# Binder design against a Bacillaceae Suppressor of fused-like domain-containing protein

Target sequence: MSNFTKDEELIIHKAIDVFGQKDRIEDYSDERKKHGIHVVACENHPRQDVTAYATLGGHQCPTGYTVGGIPLRIEIVGACHEEFGIYSAILANCIFHMMKSHVSIFPGAIYKDVIAVLDDSFHMQHILLIPPFLWDNFSTIELSDKKVAFLQAVPISENERAFALEYGVDSLLSRFDAEQVNVFNLERRSVV

Starting binder: MRRTTLDEEDGGFSFRRILAAFPGEDPRILERARELLRDFPLADPEEARRGFREAVELVRLARR

Predicted starting complex, target first:
């Protein structure tokens, strides 16, 4: 039996609109704070052997931002090759990180070590949060008393984080374009 | 601090003023970059320009 709130159902509906379907919902909890969040998964999207994800939980976290006087909340989306199932947990960890650390969330924010704390064997250690460039239809949705916007989680290495801090996120993204970076690959090389 | 969006001409910046910083760029890329940032609050014109440069690079990346 479904236990989703009305707000969660609206976000699920948006994810289905964008991804085409919902194959499963994965559950994550931060037992210390007794917060539970979910992650919607859609397999073979946007292409074969890639899974797309959207969080259901960021809408519960105040950001301090408003748009037209309405509180703004943020969910995290992304996609990764299906062999990297940990990516779903990485997205959930970004939401928990935002909740517990008063860490700001905005286009271009870098969440340090959110991958590394789950599995330090990956070269990609951090998450860069940017507008959802993989999709053209992840527009903001309205809940009853707040708006939800979406940011995409892109795994980045420590060298890439340091480069972005020194030269700007726009410069890092230019390097991603020039090198034709596969953002779905957690084992990809750094571009710097 | 009061934050606003690119589609709001509050705080001394607007999409038209940001476009002046990107002469010669493909208008379709610029419009798509505007759409990427439309709903995100920005604190000031410098943040808006930085965010817009980031969005332009994202549009280029996504088209591949």
């Amino acid at each position: 039996m479904s236990n989703f709130t009305k707000d969660e159902e609206l976000i699920i509906h948006k994810a289905i609109d964008v991804f085409g379907q919902k194959d499963r919902i994965e559950d994550y909890s931060d037992e210390r704070k007794k917060h539970g969040i979910h992650v919607v998964a859609c397999e073979n999207h946007p292409r074969q052997d890639v899974t797309a994800y959207a969080t259901l939980g960021g809408h519960q976290c105040p950001t301090g931002y408003t748009v037209g006087g309405i509180p703004l909340r943020i969910e995290i989306v992304g996609a990764c090759h299906e062999e990297f199932g940990i990516y779903s947990a990485i997205l959930a960890n970004c939401i928990f990180h935002m909740m517990k650390s008063h860490v700001s969330i905005f286009p271009g924010a870098i969440y340090k070590d959110v991958i590394a704390v789950l599995d330090d064997s990956f070269h990609m250690q951090h998450i860069l949060l940017i507008p959802p460039f993989l999709w053209d239809n992840f527009s903001t949705i309205e809940l009853s008393d707040k708006k939800v916007a979406f940011l995409q989680a892109v795994p980045i290495s420590e060298n890439e984080r340091a480069f972005a801090l020194e030269y700007g996120v726009d410069s890092l993204l230019s390097r991603f374009d020039a090198e034709q970076v596969n953002v779905f690959n957690l084992e990809r090389r750094s571009v710097v | 601090m009061r934050r606003t969006t690119l589609d709001e001409e509050d705080g001394g910046f607007s999409f038209r003023r940001i476009l002046a910083a990107f002469p010669g760029e493909d208008p379709r890329i610029l419009e798509r970059a505007r759409e990427l940032l439309r709903d995100f609050p920005l604190a000031d014109p410098e943040e808006a320009r930085r965010g817009f440069r980031e969005a332009v690079e994202l549009v280029r990346l996504a088209r591949r």

All structures and changes in binding described here were computed, and none was measured.

## Step 1: R38E, E57P and R60I

R38E, E57P and R60I together ranked lower than the starting binder. The variant could not be placed reliably on the target. The binder's Glu57, in helix 3, had rested against target Asp170, Leu173 and Ser174, whereas Arg38 and Arg60 made little contact. Proline may have disrupted that helix, though its effect was not isolated.

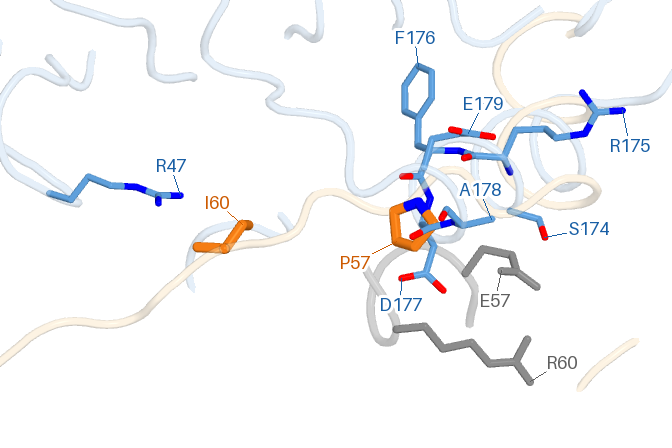
E57P and R60I laid onto the earlier pose near target Ser174, Phe176 and Asp177, with old side chains gray, new ones orange and target residues blue. Each close-up shows one of several predicted models, with close polar atoms joined by dashes; the text goes by what most predictions agree on, which may be fewer bonds.

## Step 2: R3A, L37K and L61R

Combining R3A, L37K and L61R was predicted to diminish binding, and left the binding mode uncertain. The binder's Arg3 had lain against target Tyr65, Leu37 against Pro107, and Leu61 against Phe133, Phe176 and Asp177. Shortening the first and charging the other two could each have cost nonpolar packing.

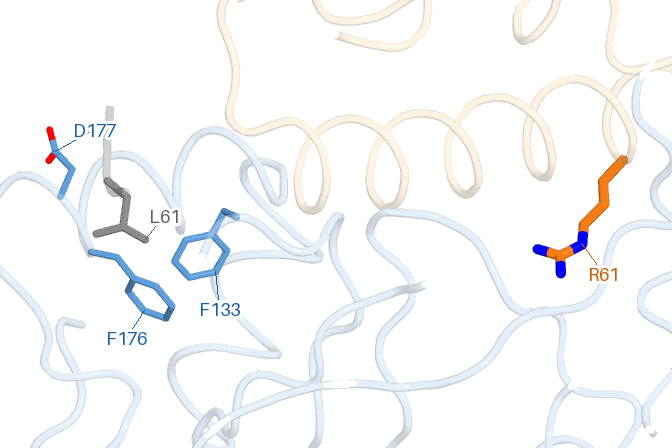
L61R laid onto the earlier pose beside target Phe133, Phe176 and Asp177.

## Step 3: E57I

E57I scored above the starting binder and became the parent sequence. Isoleucine kept glutamate's contacts with target Asp170 and Leu173, though not Ser174, while the binder's Leu37 lost touch with Pro107. The swap probably helped by removing a negative charge beside an aspartate and offering the leucine a hydrophobic partner.

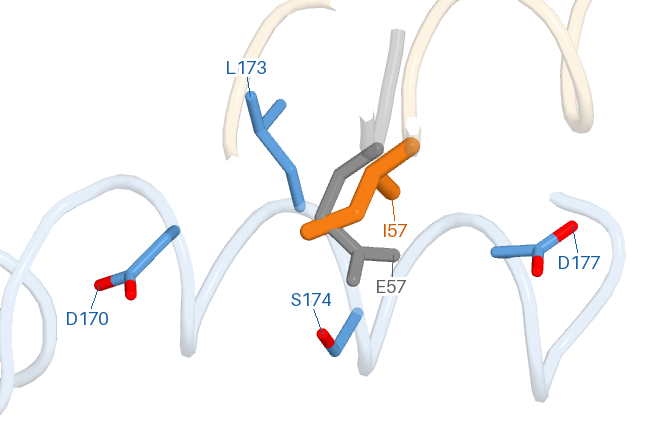
E57I beside target Asp170, Leu173, Ser174 and Asp177.

## Step 4: R3I

R3I ranked far lower than the parent sequence, and no dependable arrangement of the complex emerged. Arg3, in the binder's N-terminal loop, had packed against target Tyr65 and Phe106. Arginine's long chain and flat, charged tip suit aromatic rings, and a short, branched isoleucine probably could not reproduce that fit.

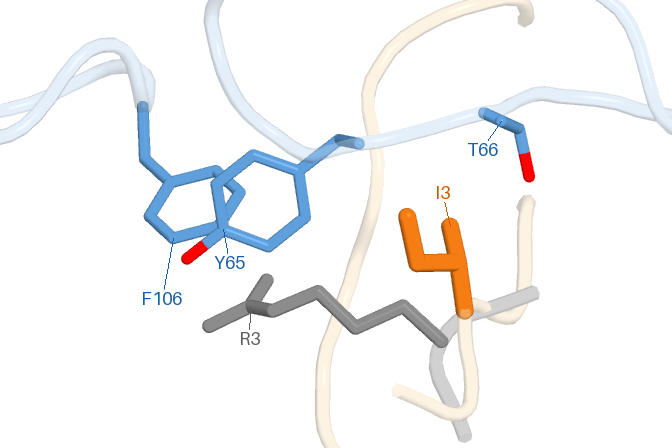
R3I near target Tyr65, Thr66 and Phe106.

## Step 5: R53I

R53I scored below the parent sequence. From helix 3, the binder's Arg53 had both leaned on target Asp170 and formed a salt bridge with it. Isoleucine retained only the packing, suggesting that the charge pair was the valuable part.

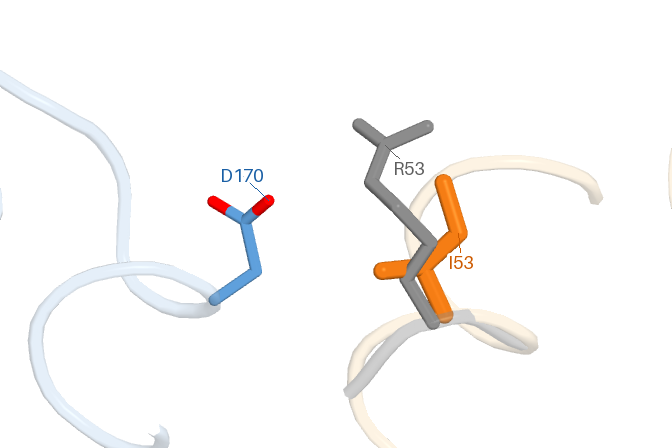
R53I next to target Asp170.

## Step 6: R32Y, P41A and E54R

With R32Y, P41A and E54R, the binder ranked far lower, and its position on the target was unresolved. Its Arg32 had hydrogen-bonded to the backbone of target Trp135, Pro41 had nestled against Val67, Leu72 and Phe106, and Glu54 had met Val169, Asp170 and Leu173. With three sites changed at once, no single swap could be blamed.

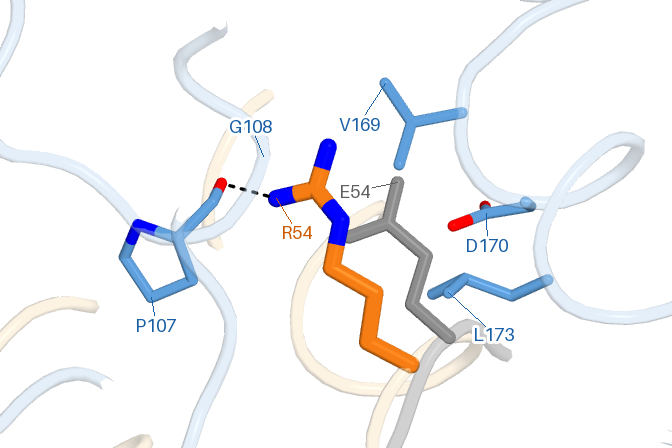
E54R among target Pro107, Val169, Asp170 and Leu173.

## Step 7: E54M

E54M was predicted to boost binding and was carried forward. In helix 3, glutamate had touched target Val169, Asp170 and Leu173, while methionine kept Leu173 and reached Pro107 instead of the other two. A flexible, uncharged chain plausibly suited these nonpolar partners and relieved repulsion from Asp170.

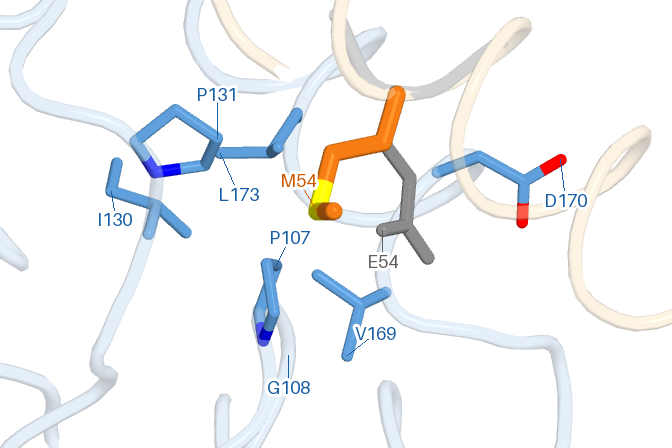
E54M with target Pro107, Val169, Asp170 and Leu173.

## Step 8: R32W, L36V and L58N

The trio R32W, L36V and L58N scored far below the parent sequence. In the binder's helix 2, Trp32 kept the hydrogen bond to target Trp135 and added one to the Asp136 backbone, but Val36 lost Pro131. In helix 3, Asn58 retained Phe133 while giving up Ile130, Pro131 and Leu173. Lost hydrophobic packing may have outweighed the additions.

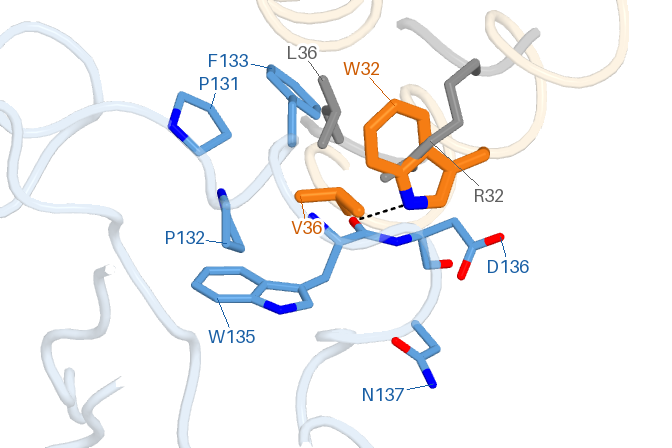
R32W and L36V beside target Pro131, Phe133, Trp135 and Asp136.

## Step 9: L36P

L36P was predicted to diminish binding sharply. The binder's Leu36 had covered target Pro131, Pro132 and Phe133, but proline reached only Pro131. Despite new contacts elsewhere, the binder's Arg32 also lost its hold on Trp135 and Asp136, consistent with proline distorting helix 2, which carried both binder residues.

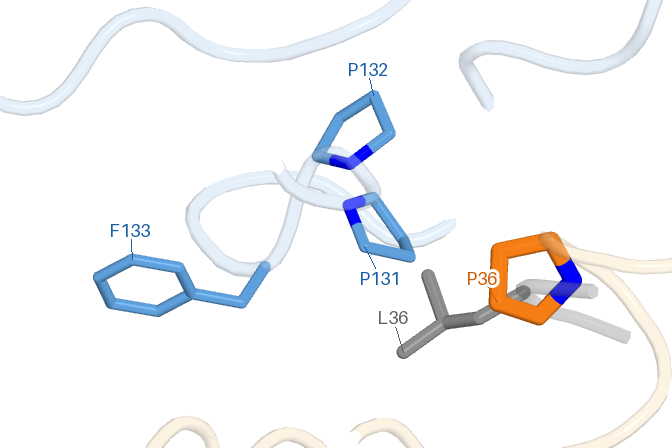
L36P next to target Pro131, Pro132 and Phe133.

## Step 10: E8W, F40A and R53Y

Together, E8W, F40A and R53Y ranked far lower, without a trustworthy model of the complex. The binder's Glu8 had only grazed target Gly68, but its loop residue Phe40 had sat against Pro107, Ala149 and Leu151, and Arg53 had paired with Asp170. Removing either the ring or the salt bridge could have hurt.

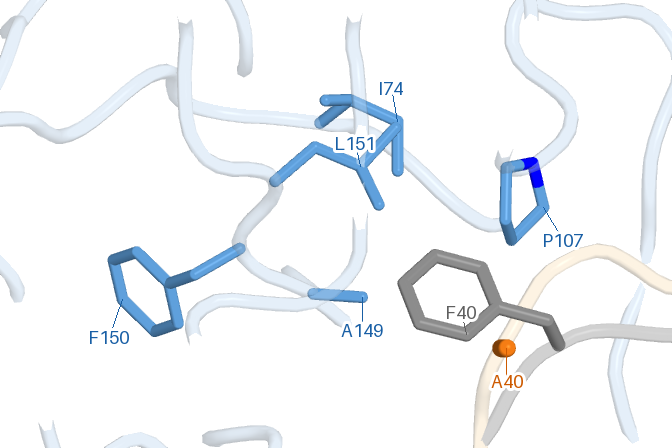
F40A among target Ile74, Pro107, Ala149 and Leu151.

## Step 11: A62R

A62R scored about level with the parent sequence and was not kept. At the end of helix 3, alanine had touched only target Phe133. Arginine added packing on Leu134 and Trp135, a hydrogen bond to the Leu134 backbone and a salt bridge with Asp136. The cost of immobilizing and desolvating it may have canceled those gains.

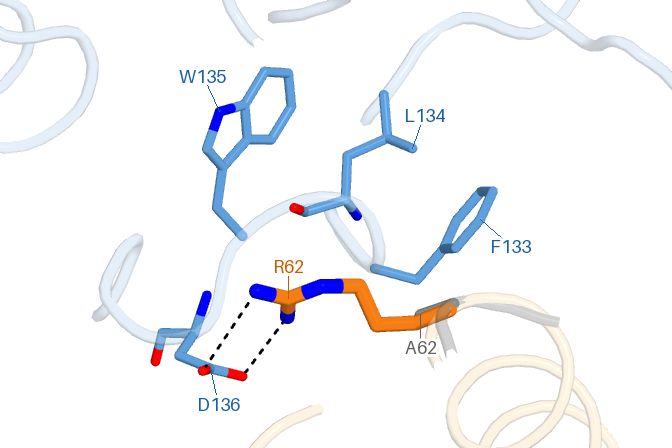
A62R alongside target Phe133, Leu134, Trp135 and Asp136.

## Step 12: P45L and V59A

P45L with V59A ranked higher, giving a new parent sequence. Neither helix 3 position touched the target consistently before or after, so contacts did not explain the result. Leucine and alanine generally favor helices more than proline and valine, so a steadier helix was one possibility.

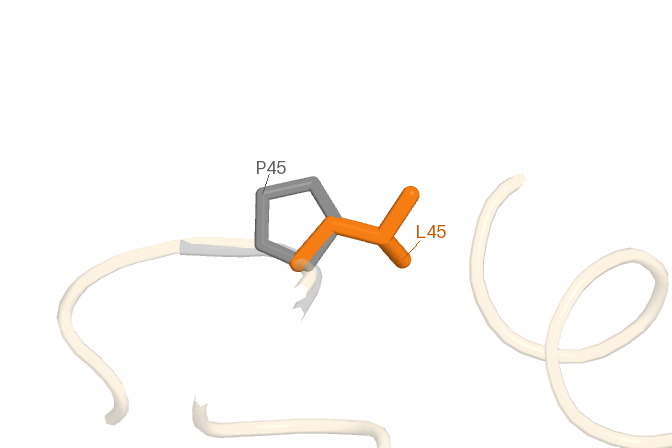
P45L, with no target residue close enough to be drawn.

## Step 13: R32K, L36V and L58R

R32K, L36V and L58R were jointly predicted to diminish binding substantially. The binder's Lys32 hydrogen-bonded to the backbone of target Asp136 instead of Trp135, and Val36 lost Phe133. Arg58 gained backbone hydrogen bonds and a salt bridge with Asp136, but abandoned Ile130, Pro131 and Leu173. As in step 8, polar contacts apparently failed to replace the leucines' packing, though the shared L36V was never tested alone.

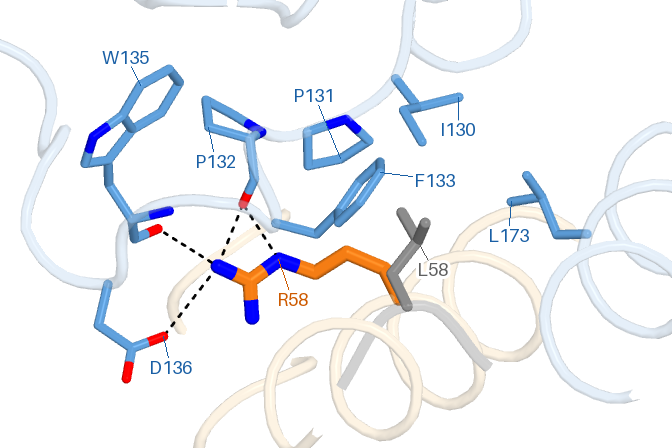
L58R among target Ile130, Pro131, Phe133, Asp136 and Leu173.

## Step 14: R16E, R17E and G51K

The combination of R16E, R17E and G51K scored above the parent sequence and was adopted. Binder positions 16 and 17, in helix 1, had no lasting target contact before or after. In helix 3, Lys51 reached target Pro107, which glycine had not. That packing, a firmer helix or the altered charge could each have contributed.

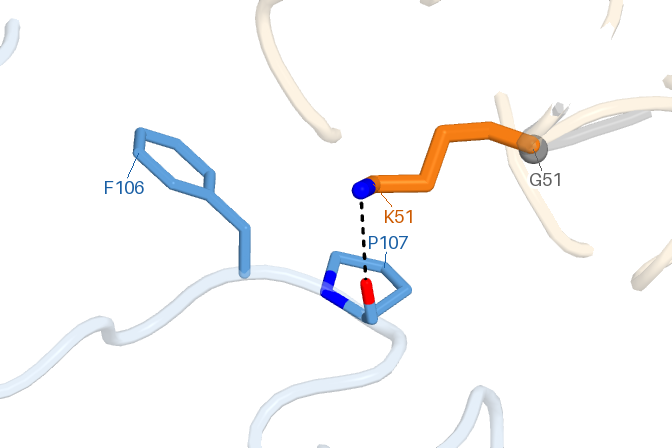
G51K near target Phe106 and Pro107.

## Step 15: F15Y

F15Y left the ranking essentially unchanged, and the parent sequence stayed. Neither ring engaged the target steadily from helix 1, so the added hydroxyl presumably had little to offer the interface.

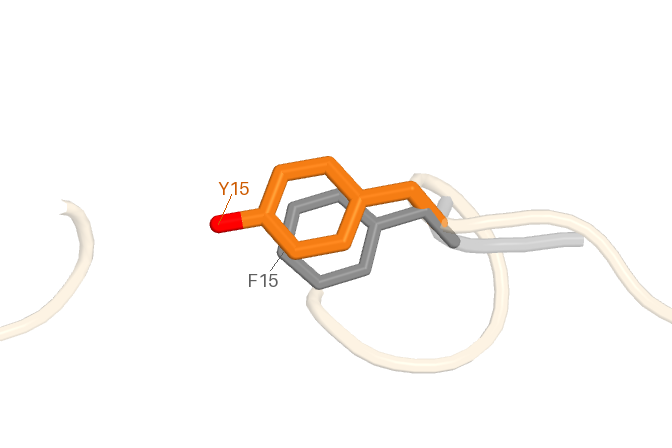
F15Y, with no target residue near enough to be shown.

## The resulting binder

The best design came from step 14 and carried R16E, R17E, P45L, G51K, E54M, E57I and V59A. It ranked far higher than the starting binder, with a confidently predicted interface.

Final binder: MRRTTLDEEDGGFSFEEILAAFPGEDPRILERARELLRDFPLADLEEARRKFRMAVILARLARR

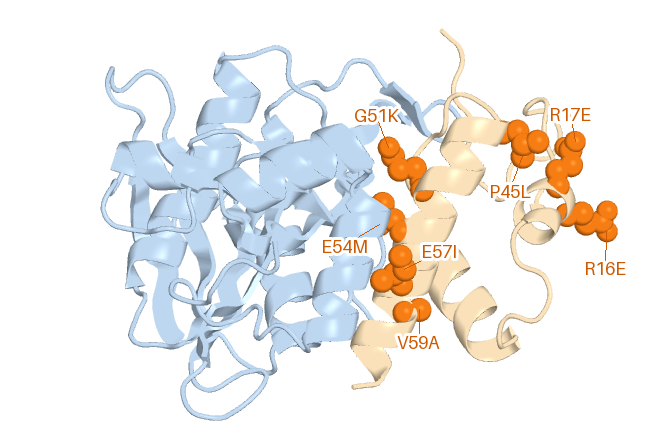
The final complex, with the target pale blue, the binder pale orange and side chains that differ from the start as orange spheres.

## What this target wants from a binder

The predictions favored a hydrophobic face on helix 3, with binder Met54 and Ile57 replacing glutamates near target Asp170 and Leu173. Leu58, Leu61 and helix 2's Leu36 packed around target Phe133, and the loop residues Phe40 and Pro41 covered nonpolar surface including Leu151 and Leu72. Support for Phe40, Pro41, Leu58 and Leu61 came only from their contacts and from combined swaps.

Arginine was favored over isoleucine at binder position 3, against target Tyr65 and Phe106, and at 53, paired with Asp170. The final model also retained binder Arg32's hydrogen bond to the Trp135 backbone and Arg64's salt bridge with Asp177.

The predictions argued against proline within the contacting helices, against shrinking the hydrophobic anchors, and against trading their packing for extra polar bonds.